# Shaping a minibinder against a bacterial PadR regulator

The target was a bacterial PadR family transcriptional regulator, possibly a single domain of it: MPKKKTEQGPLTPAVLHILLALSTGERHGYGIMKQVEADSQGKTKMGPGTLYGSMGRMMEAGLIRESDKRVDPGMDDERRIYYELTGAGRAALEAELQRYRGVVAVAEGRTAYGH

The starting design was an 87-residue minibinder: NEEEDIEKKYLAFGRASRLLRKKPKLSDKQKVRIALSLHKYTDADSVENFIEGYGSEEIKEGVRYVLENERDKYSEEEIEFLESILQ

The predicted pose of the binder on its target:
Amino acid sequence: MPKKKTEQGPLTPAVLHILLALSTGERHGYGIMKQVEADSQGKTKMGPGTLYGSMGRMMEAGLIRESDKRVDPGMDDERRIYYELTGAGRAALEAELQRYRGVVAVAEGRTAYGH
Amino acid sequence: NEEEDIEKKYLAFGRASRLLRKKPKLSDKQKVRIALSLHKYTDADSVENFIEGYGSEEIKEGVRYVLENERDKYSEEEIEFLESILQ
Repeated sequence: MPKKKTEQGPLTPAVLHILLALSTGERHGYGIMKQVEADSQGKTKMGPGTLYGSMGRMMEAGLIRESDKRVDPGMDDERRIYYELTGAGRAALEAELQRYRGVVAVAEGRTAYGH
Repeated sequence: NEEEDIEKKYLAFGRASRLLRKKPKLSDKQKVRIALSLHKYTDADSVENFIEGYGSEEIKEGVRYVLENERDKYSEEEIEFLESILQ
């Protein structure tokens, strides 16, 4: 029997969208939410609970991390925390995109040759 | 304004997320206090999704402790919120 939690499971929509939002650089949480909304043309809006719950699991899995680049000495506890992809996060995004590319190729093959 | 208030919610959740990841330095009671700090910024559905990211059993153990031993330290609204976490 194939292992259920093997390396082949698809990403959840939340994980996929967060990875996409971070693919172009670090963002803070509100910025990630806005980019997810823009990337989905308004169809996906992540509340803070869903966003940070998903990011917590993603950090535990090593897909994203807090960025060390942002320093703001004048901002105490109100500082924004920025996040970025790890190498593993980029690999997970690429694998998922390749999975979708395969699905699309199958569908298009049927359309292109079905006359 | 509404945009600034919404942005503050994400900031609060971000700080809570960072603190919860410092597991060796936080007791279960401290984790409950962090979760309570989010109550004023969120609805019930958002809390459920957030807790799933941080090991809900540890938080629930702390919530049970508070409800059994420390009710008088919290408002009725806070107690009601904590009870909803266990259901």

The site centered on a mostly helical stretch of the target from Pro48 to Met59, flanked by Tyr30, Lys45, Glu66 and the residues around Arg80. The binder faced it with helices 1 and 3.

All structures and outcomes here were computed, with no assay behind them. Each candidate was compared with the reference, meaning the best design up to that point.

## The start of helix 1

The first candidate changed binder isoleucine 6, which rested against the target's Tyr30, to glutamate. The prediction: a far better binder. Glu6 kept that packing and added a salt bridge to target Lys45, so its charge probably found a partner that a hydrocarbon side chain could not use. This candidate became the reference.

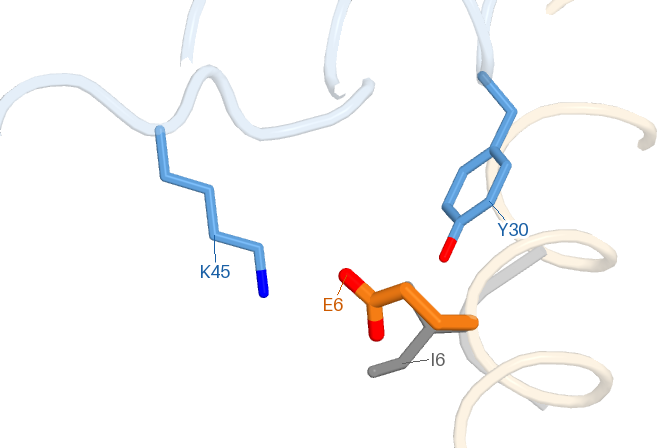
Isoleucine 6 to glutamate, with the old side chain in gray, the new one in orange, and target Tyr30 and Lys45 in blue. Only one of the repeated predictions is pictured each time, with dashes for its possible hydrogen bonds; the text goes by what most predictions agree on, which may be fewer bonds.

## Helices 2, 3 and 4

Serine 37, in binder helix 2, had no steady contact with the target and was mutated to threonine. With this mutation, predicted binding held steady. Thr37 also stayed clear of the target, presumably leaving its extra methyl group little to affect. The serine was kept.

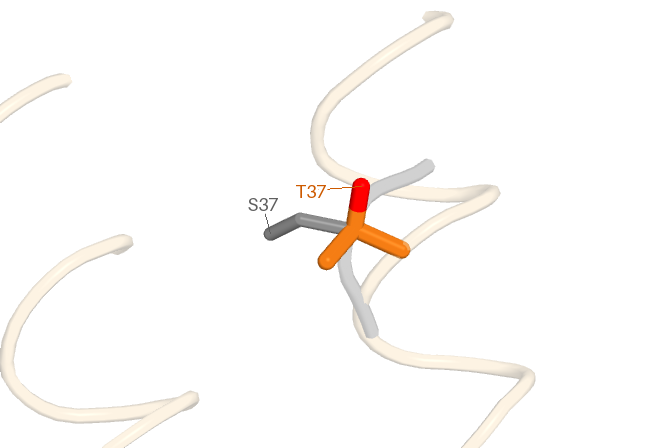
Serine 37 to threonine, with no target residue near enough to draw.

Glutamate 52, in binder helix 3, just grazed the target's Arg57 and became arginine. Taken alone, this variant was predicted to bind less tightly than the reference. The new side chain was also only marginally in touch with Arg57, but charges act at a distance, and attraction had probably turned into repulsion.

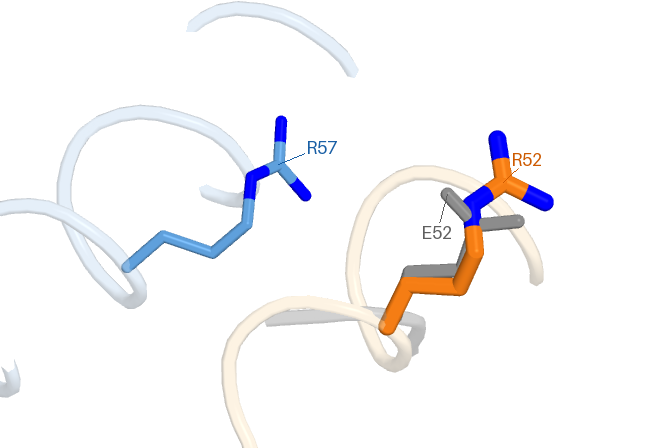
Glutamate 52 to arginine, beside target Arg57.

Next, glycine 62 in binder helix 4, which made no lasting target contact, was changed to alanine. Modelled binding after this mutation was better than that of the reference. Ala62 did not engage the target either, so contacts do not explain the gain, though alanine favors helices and may have steadied the fold. It joined Glu6 in the reference.

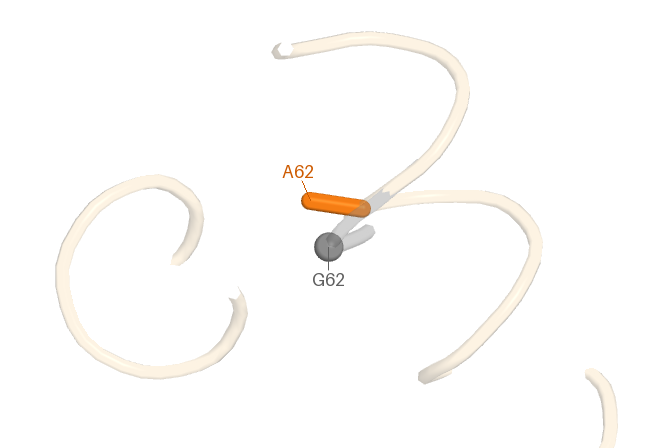
Glycine 62 to alanine, with no target residue in drawing range.

Binder glycine 53, in helix 3, lightly brushed the target's own Gly53, along with Gly56 and Arg57. It was mutated to asparagine. Following this change, the predicted complex was much less stable. Asn53 packed on target Gly53 and hydrogen-bonded to Arg57, while binder Arg21 and Lys22 gained salt bridges to target Glu66. However, binder Tyr54 lost its packing on target Tyr52 and Gly56, suggesting that the added bulk disturbed a close fit.

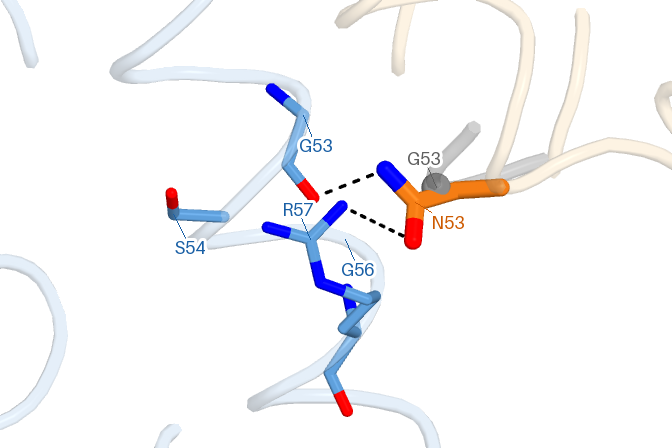
Glycine 53 to asparagine, facing target Gly53, Ser54, Gly56 and Arg57.

Another candidate changed the same binder glycine 53 to alanine. All told, this variant was expected to bind far more weakly. Ala53 pressed against target Gly53 and Gly56, and binder Tyr54 again came off target Tyr52. Even a methyl group seemed too much where the two helices met, so the glycine stayed.

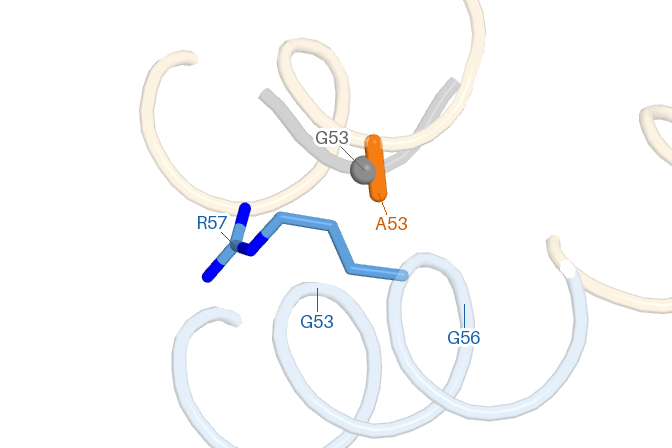
Glycine 53 to alanine, facing target Gly53, Gly56 and Arg57.

## The middle of helix 1

Binder tyrosine 10 nestled among target Tyr30, Met33, Gly47, Pro48, Leu51 and Tyr52, and hydrogen-bonded to the backbone of Met46. It was changed to phenylalanine. The prediction: essentially no change in binding. Phe10 lost the bond to Met46 but preserved the packing and a hydrogen bond from its own backbone to Tyr52. The ring apparently mattered more than the hydroxyl. The reference retained tyrosine.

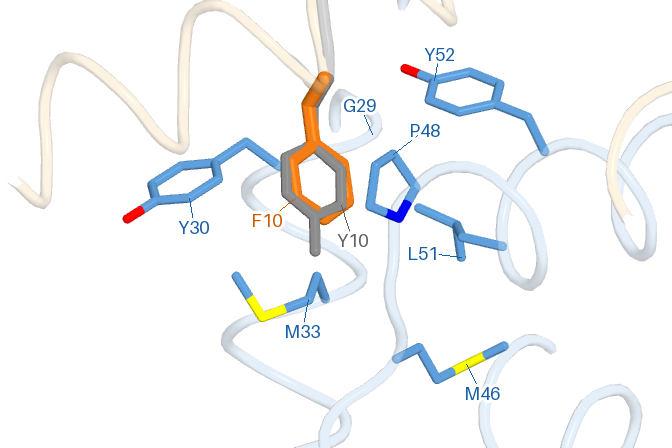
Tyrosine 10 to phenylalanine, surrounded by target residues including Tyr30, Met33, Met46, Pro48 and Tyr52.

Binder leucine 11, which lay against the target's Arg80, became tyrosine. With this mutation, modelled binding weakened. Tyr11 still packed on Arg80, and binder Arg21 gained a salt bridge to target Glu66, so the contacts offered no clear explanation. The larger ring may have suited this target loop less well.

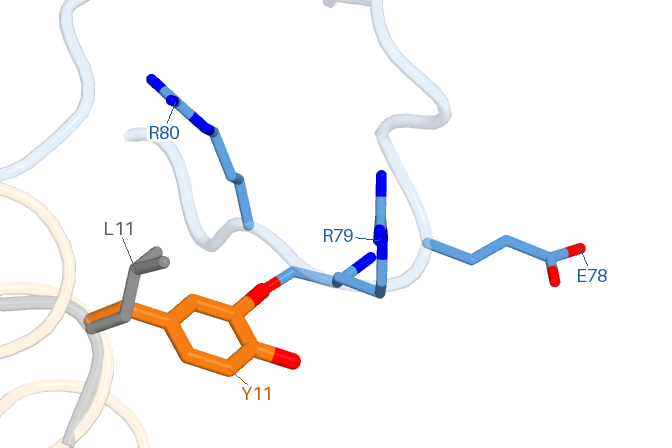
Leucine 11 to tyrosine, beside target Glu78, Arg79 and Arg80.

Binder arginine 18 formed a salt bridge with target Glu66 and leaned on Ile81. It was mutated to glutamate. On its own, this variant was predicted to bind about as tightly as the reference. Glu18 stayed on Ile81 and paired with target Lys69 instead, while binder Ser46 gained a hydrogen bond to the backbone of target Gly49. Having a partner nearby for either charge probably made the reversal tolerable. Arg18 remained.

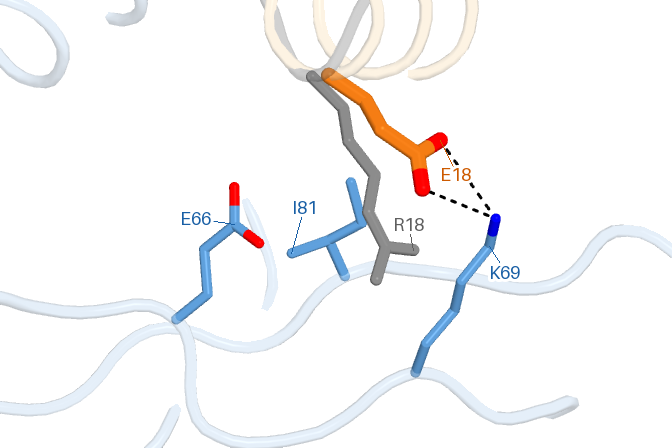
Arginine 18 to glutamate, with target Glu66, Lys69 and Ile81.

## Around the target's Pro48, Gly49 and Tyr52

Phenylalanine 50, in binder helix 3, covered target Gly49 and Tyr52 and was changed to methionine. Predicted binding afterward was far worse than that of the reference. Met50 touched both residues and added a backbone-to-backbone hydrogen bond with Gly49. Other contacts appeared too, including binder Asn49 on target Gly49, but binder Tyr54 lost its packing on target Tyr52. A flexible chain was probably a poor substitute for a flat, rigid ring.

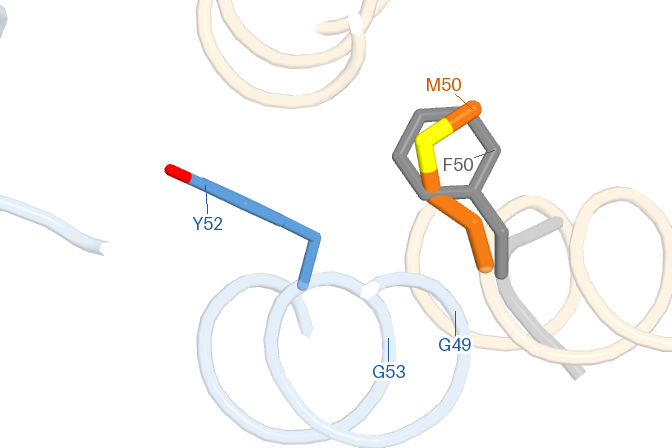
Phenylalanine 50 to methionine, against target Gly49, Tyr52 and Gly53.

Lysine 9, in binder helix 1, scarcely reached the target's Pro48 and was mutated to tryptophan. Following this mutation, the modelled complex was much less stable. Trp9 made no better contact with Pro48. Only gains appeared elsewhere, such as a hydrogen bond from binder Glu6 to target Tyr30, leaving the size of the drop unexplained.

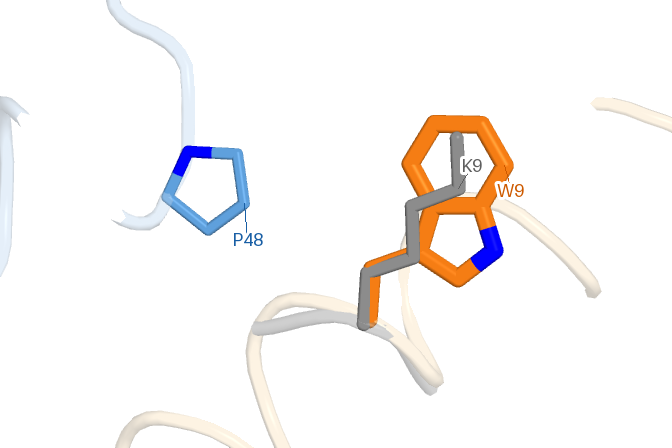
Lysine 9 to tryptophan, near target Pro48.

Binder phenylalanine 13, which sat on target Pro48, Gly49 and Tyr52, became lysine. All told, this variant was predicted to bind more weakly. Lys13 lost Gly49 and the binder shifted. Binder Ser17 now touched target Tyr52, but binder Phe50 lost its packing there and Tyr54 its hydrogen bond. The Phe13 ring likely helped seat both helices on this largely nonpolar patch.

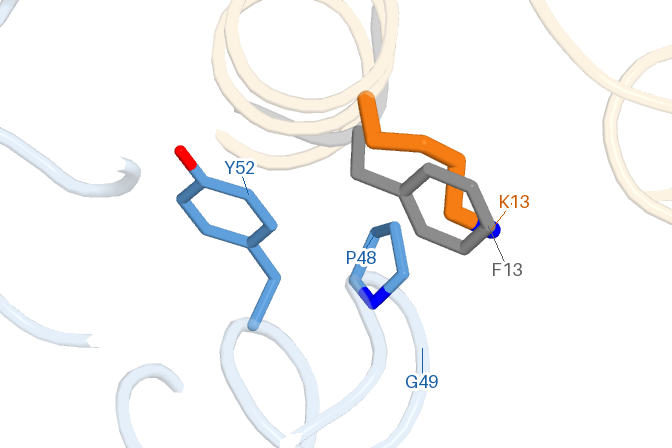
Phenylalanine 13 to lysine, over target Pro48, Gly49 and Tyr52.

## Beside the target's Lys45

Binder glutamate 6, packed on target Tyr30 and paired with Lys45, was changed to glutamine. The prediction: a far worse binder. Gln6 held on to Tyr30 but lost the salt bridge, and binder Tyr54 slipped off target Tyr52. Glutamine is nearly the same shape as glutamate, so this result and the one with isoleucine both pointed to negative charge as the useful feature.

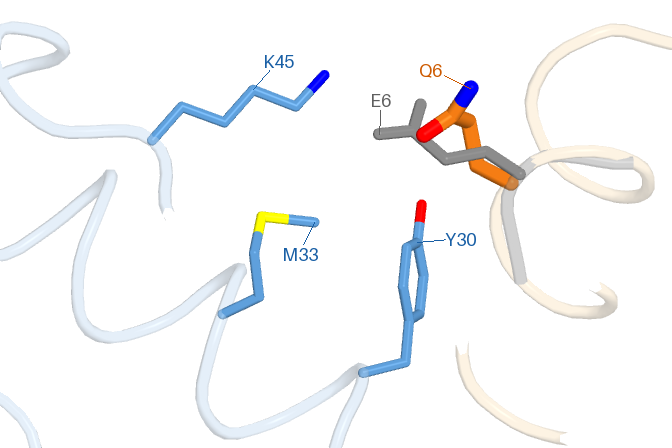
Glutamate 6 to glutamine, with target Tyr30, Met33 and Lys45.

## Along helix 3

Binder serine 46, only faintly in contact with target Gly49, was mutated to glycine. With this mutation, predicted binding improved. Gly46 remained at the fringe of Gly49, so no new contact accounted for the gain. Removing the side chain may have eased the helix's approach. Gly46 was carried forward alongside Glu6 and Ala62.

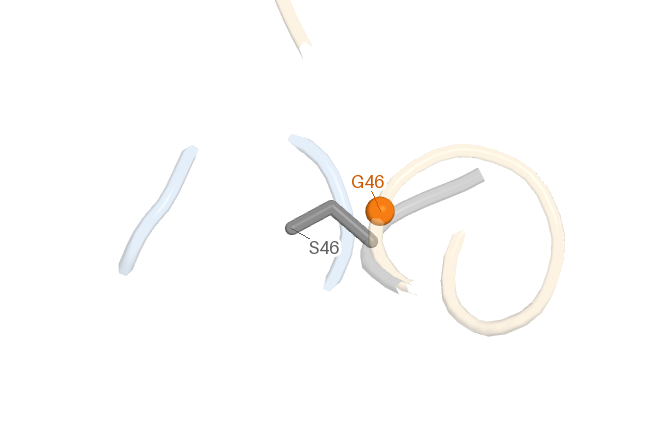
Serine 46 to glycine, with no target residue close enough to show.

Binder tyrosine 54 packed on target Tyr52 and Gly56 and hydrogen-bonded to the Tyr52 backbone. It became phenylalanine. By itself, this variant was expected to bind less tightly than the reference. Phe54 kept only the contact with Gly56. Unlike the hydroxyl at binder position 10, this one seemed to hold its ring in place.

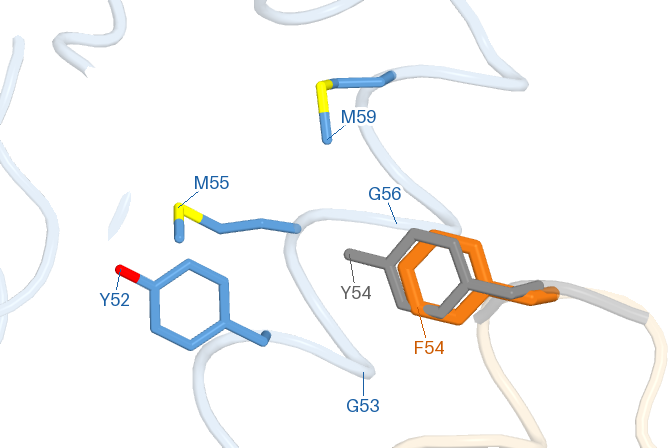
Tyrosine 54 to phenylalanine, near target Tyr52, Gly53, Met55, Gly56 and Met59.

## The length of helix 1

Binder arginine 21, which lay along the target's Met59, was changed to glutamate. Modelled binding after this mutation was worse than that of the reference. Glu21 still touched Met59 but brought a negative charge close to target Glu66. Repulsion was the likely cost, and no new partner appeared as one had for binder Glu18.

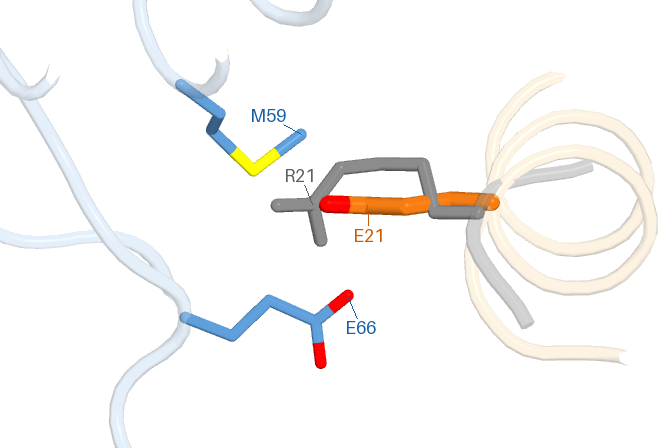
Arginine 21 to glutamate, beside target Met59 and Glu66.

Binder glutamate 3 formed a salt bridge with target Lys34 and was mutated to leucine. Following the change, the predicted complex was about equally stable. Leu3 gave up the bridge and only skimmed target Tyr30. An ion pair at the tip of the helix, probably exposed to water, seemed to contribute little. The reference kept Glu3.

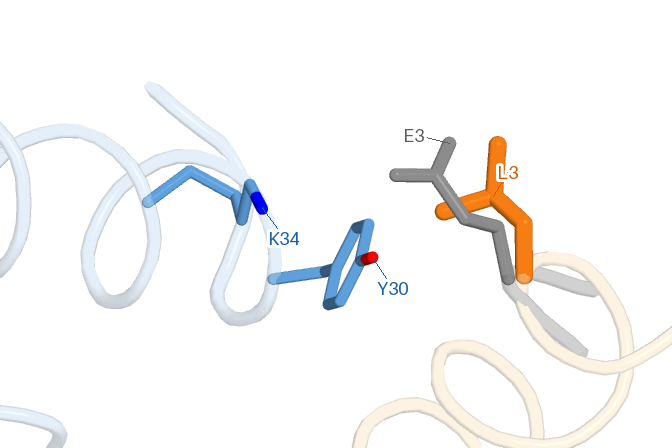
Glutamate 3 to leucine, near target Tyr30 and Lys34.

Binder leucine 11, by now resting on both Arg79 and Arg80 of the target, became proline. All told, this variant was predicted to bind far more weakly. It could not be placed on the target with confidence, so its contacts were unknown. Proline lacks the backbone hydrogen a helix needs and may have distorted helix 1 right beside Tyr10.

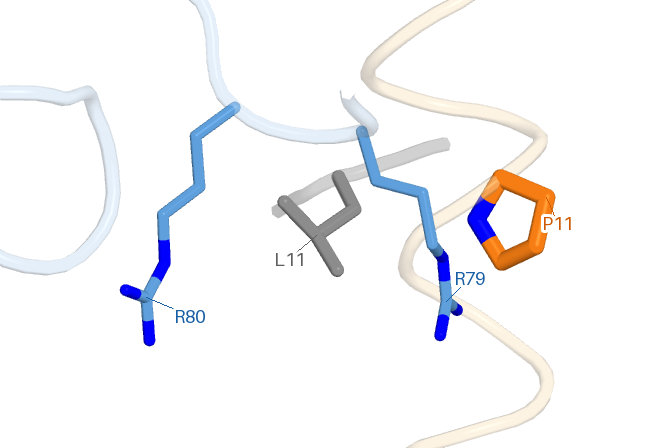
Leucine 11 to proline, overlaid on the earlier design's pose, with target Arg79 and Arg80.

Binder glycine 14, in slight contact with target Tyr52, Ile81 and Tyr83, was changed to valine. The prediction: a much worse binder. Again, no reliable bound arrangement emerged. The branched side chain probably had no room between the helix and those target residues.

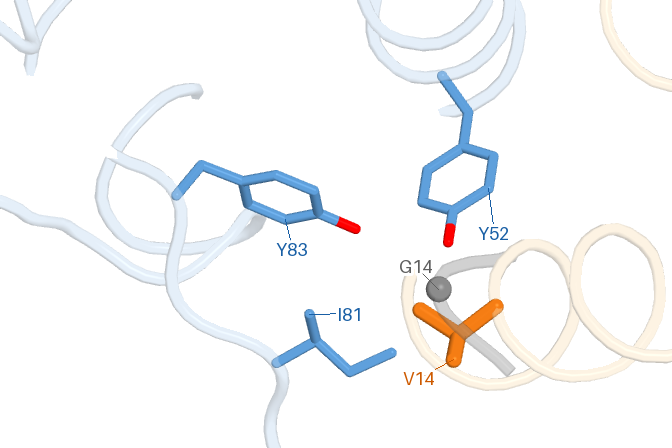
Glycine 14 to valine, with target Tyr52, Ile81 and Tyr83.

## What this target wants from a binder

The best design combined isoleucine 6 to glutamate, serine 46 to glycine and glycine 62 to alanine. It had a confidently modelled interface and was predicted to bind far better than the start.

Its sequence was: NEEEDEEKKYLAFGRASRLLRKKPKLSDKQKVRIALSLHKYTDADGVENFIEGYGSEEIKEAVRYVLENERDKYSEEEIEFLESILQ

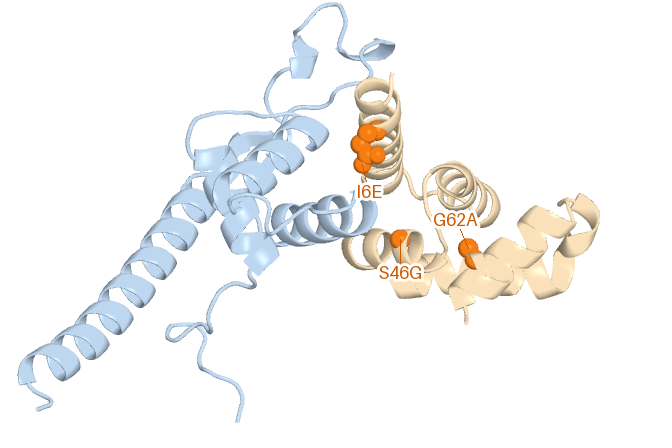
The final complex, with the target in pale blue, the binder in pale orange and the side chains that differ from the start as orange spheres.

The predictions favored an aromatic core at binder positions 10, 13, 50 and 54, gathered around the target's Tyr52 and the nearby Pro48 and Gly49. Position 10 accepted either tyrosine or phenylalanine. Positions 13 and 50 preferred phenylalanine to the flexible chains tried, and position 54 preferred tyrosine with its hydroxyl.

Around that core, they favored small residues: glycine at binder positions 14, 46 and 53, and alanine at 62, away from the interface. At the edges, they favored glutamate at binder position 6, although its bridge to target Lys45 was not evident in the final model. They also favored glutamate at 52, which ended up paired with target Arg57, arginine at 21 and leucine at 11. Binder positions 3, 18 and 37 tolerated the substitutions tried.

The changes to avoid, by these predictions, were added bulk at binder positions 9, 11, 14 and 53, proline within helix 1, and like charges facing the target's Arg57 or Glu66.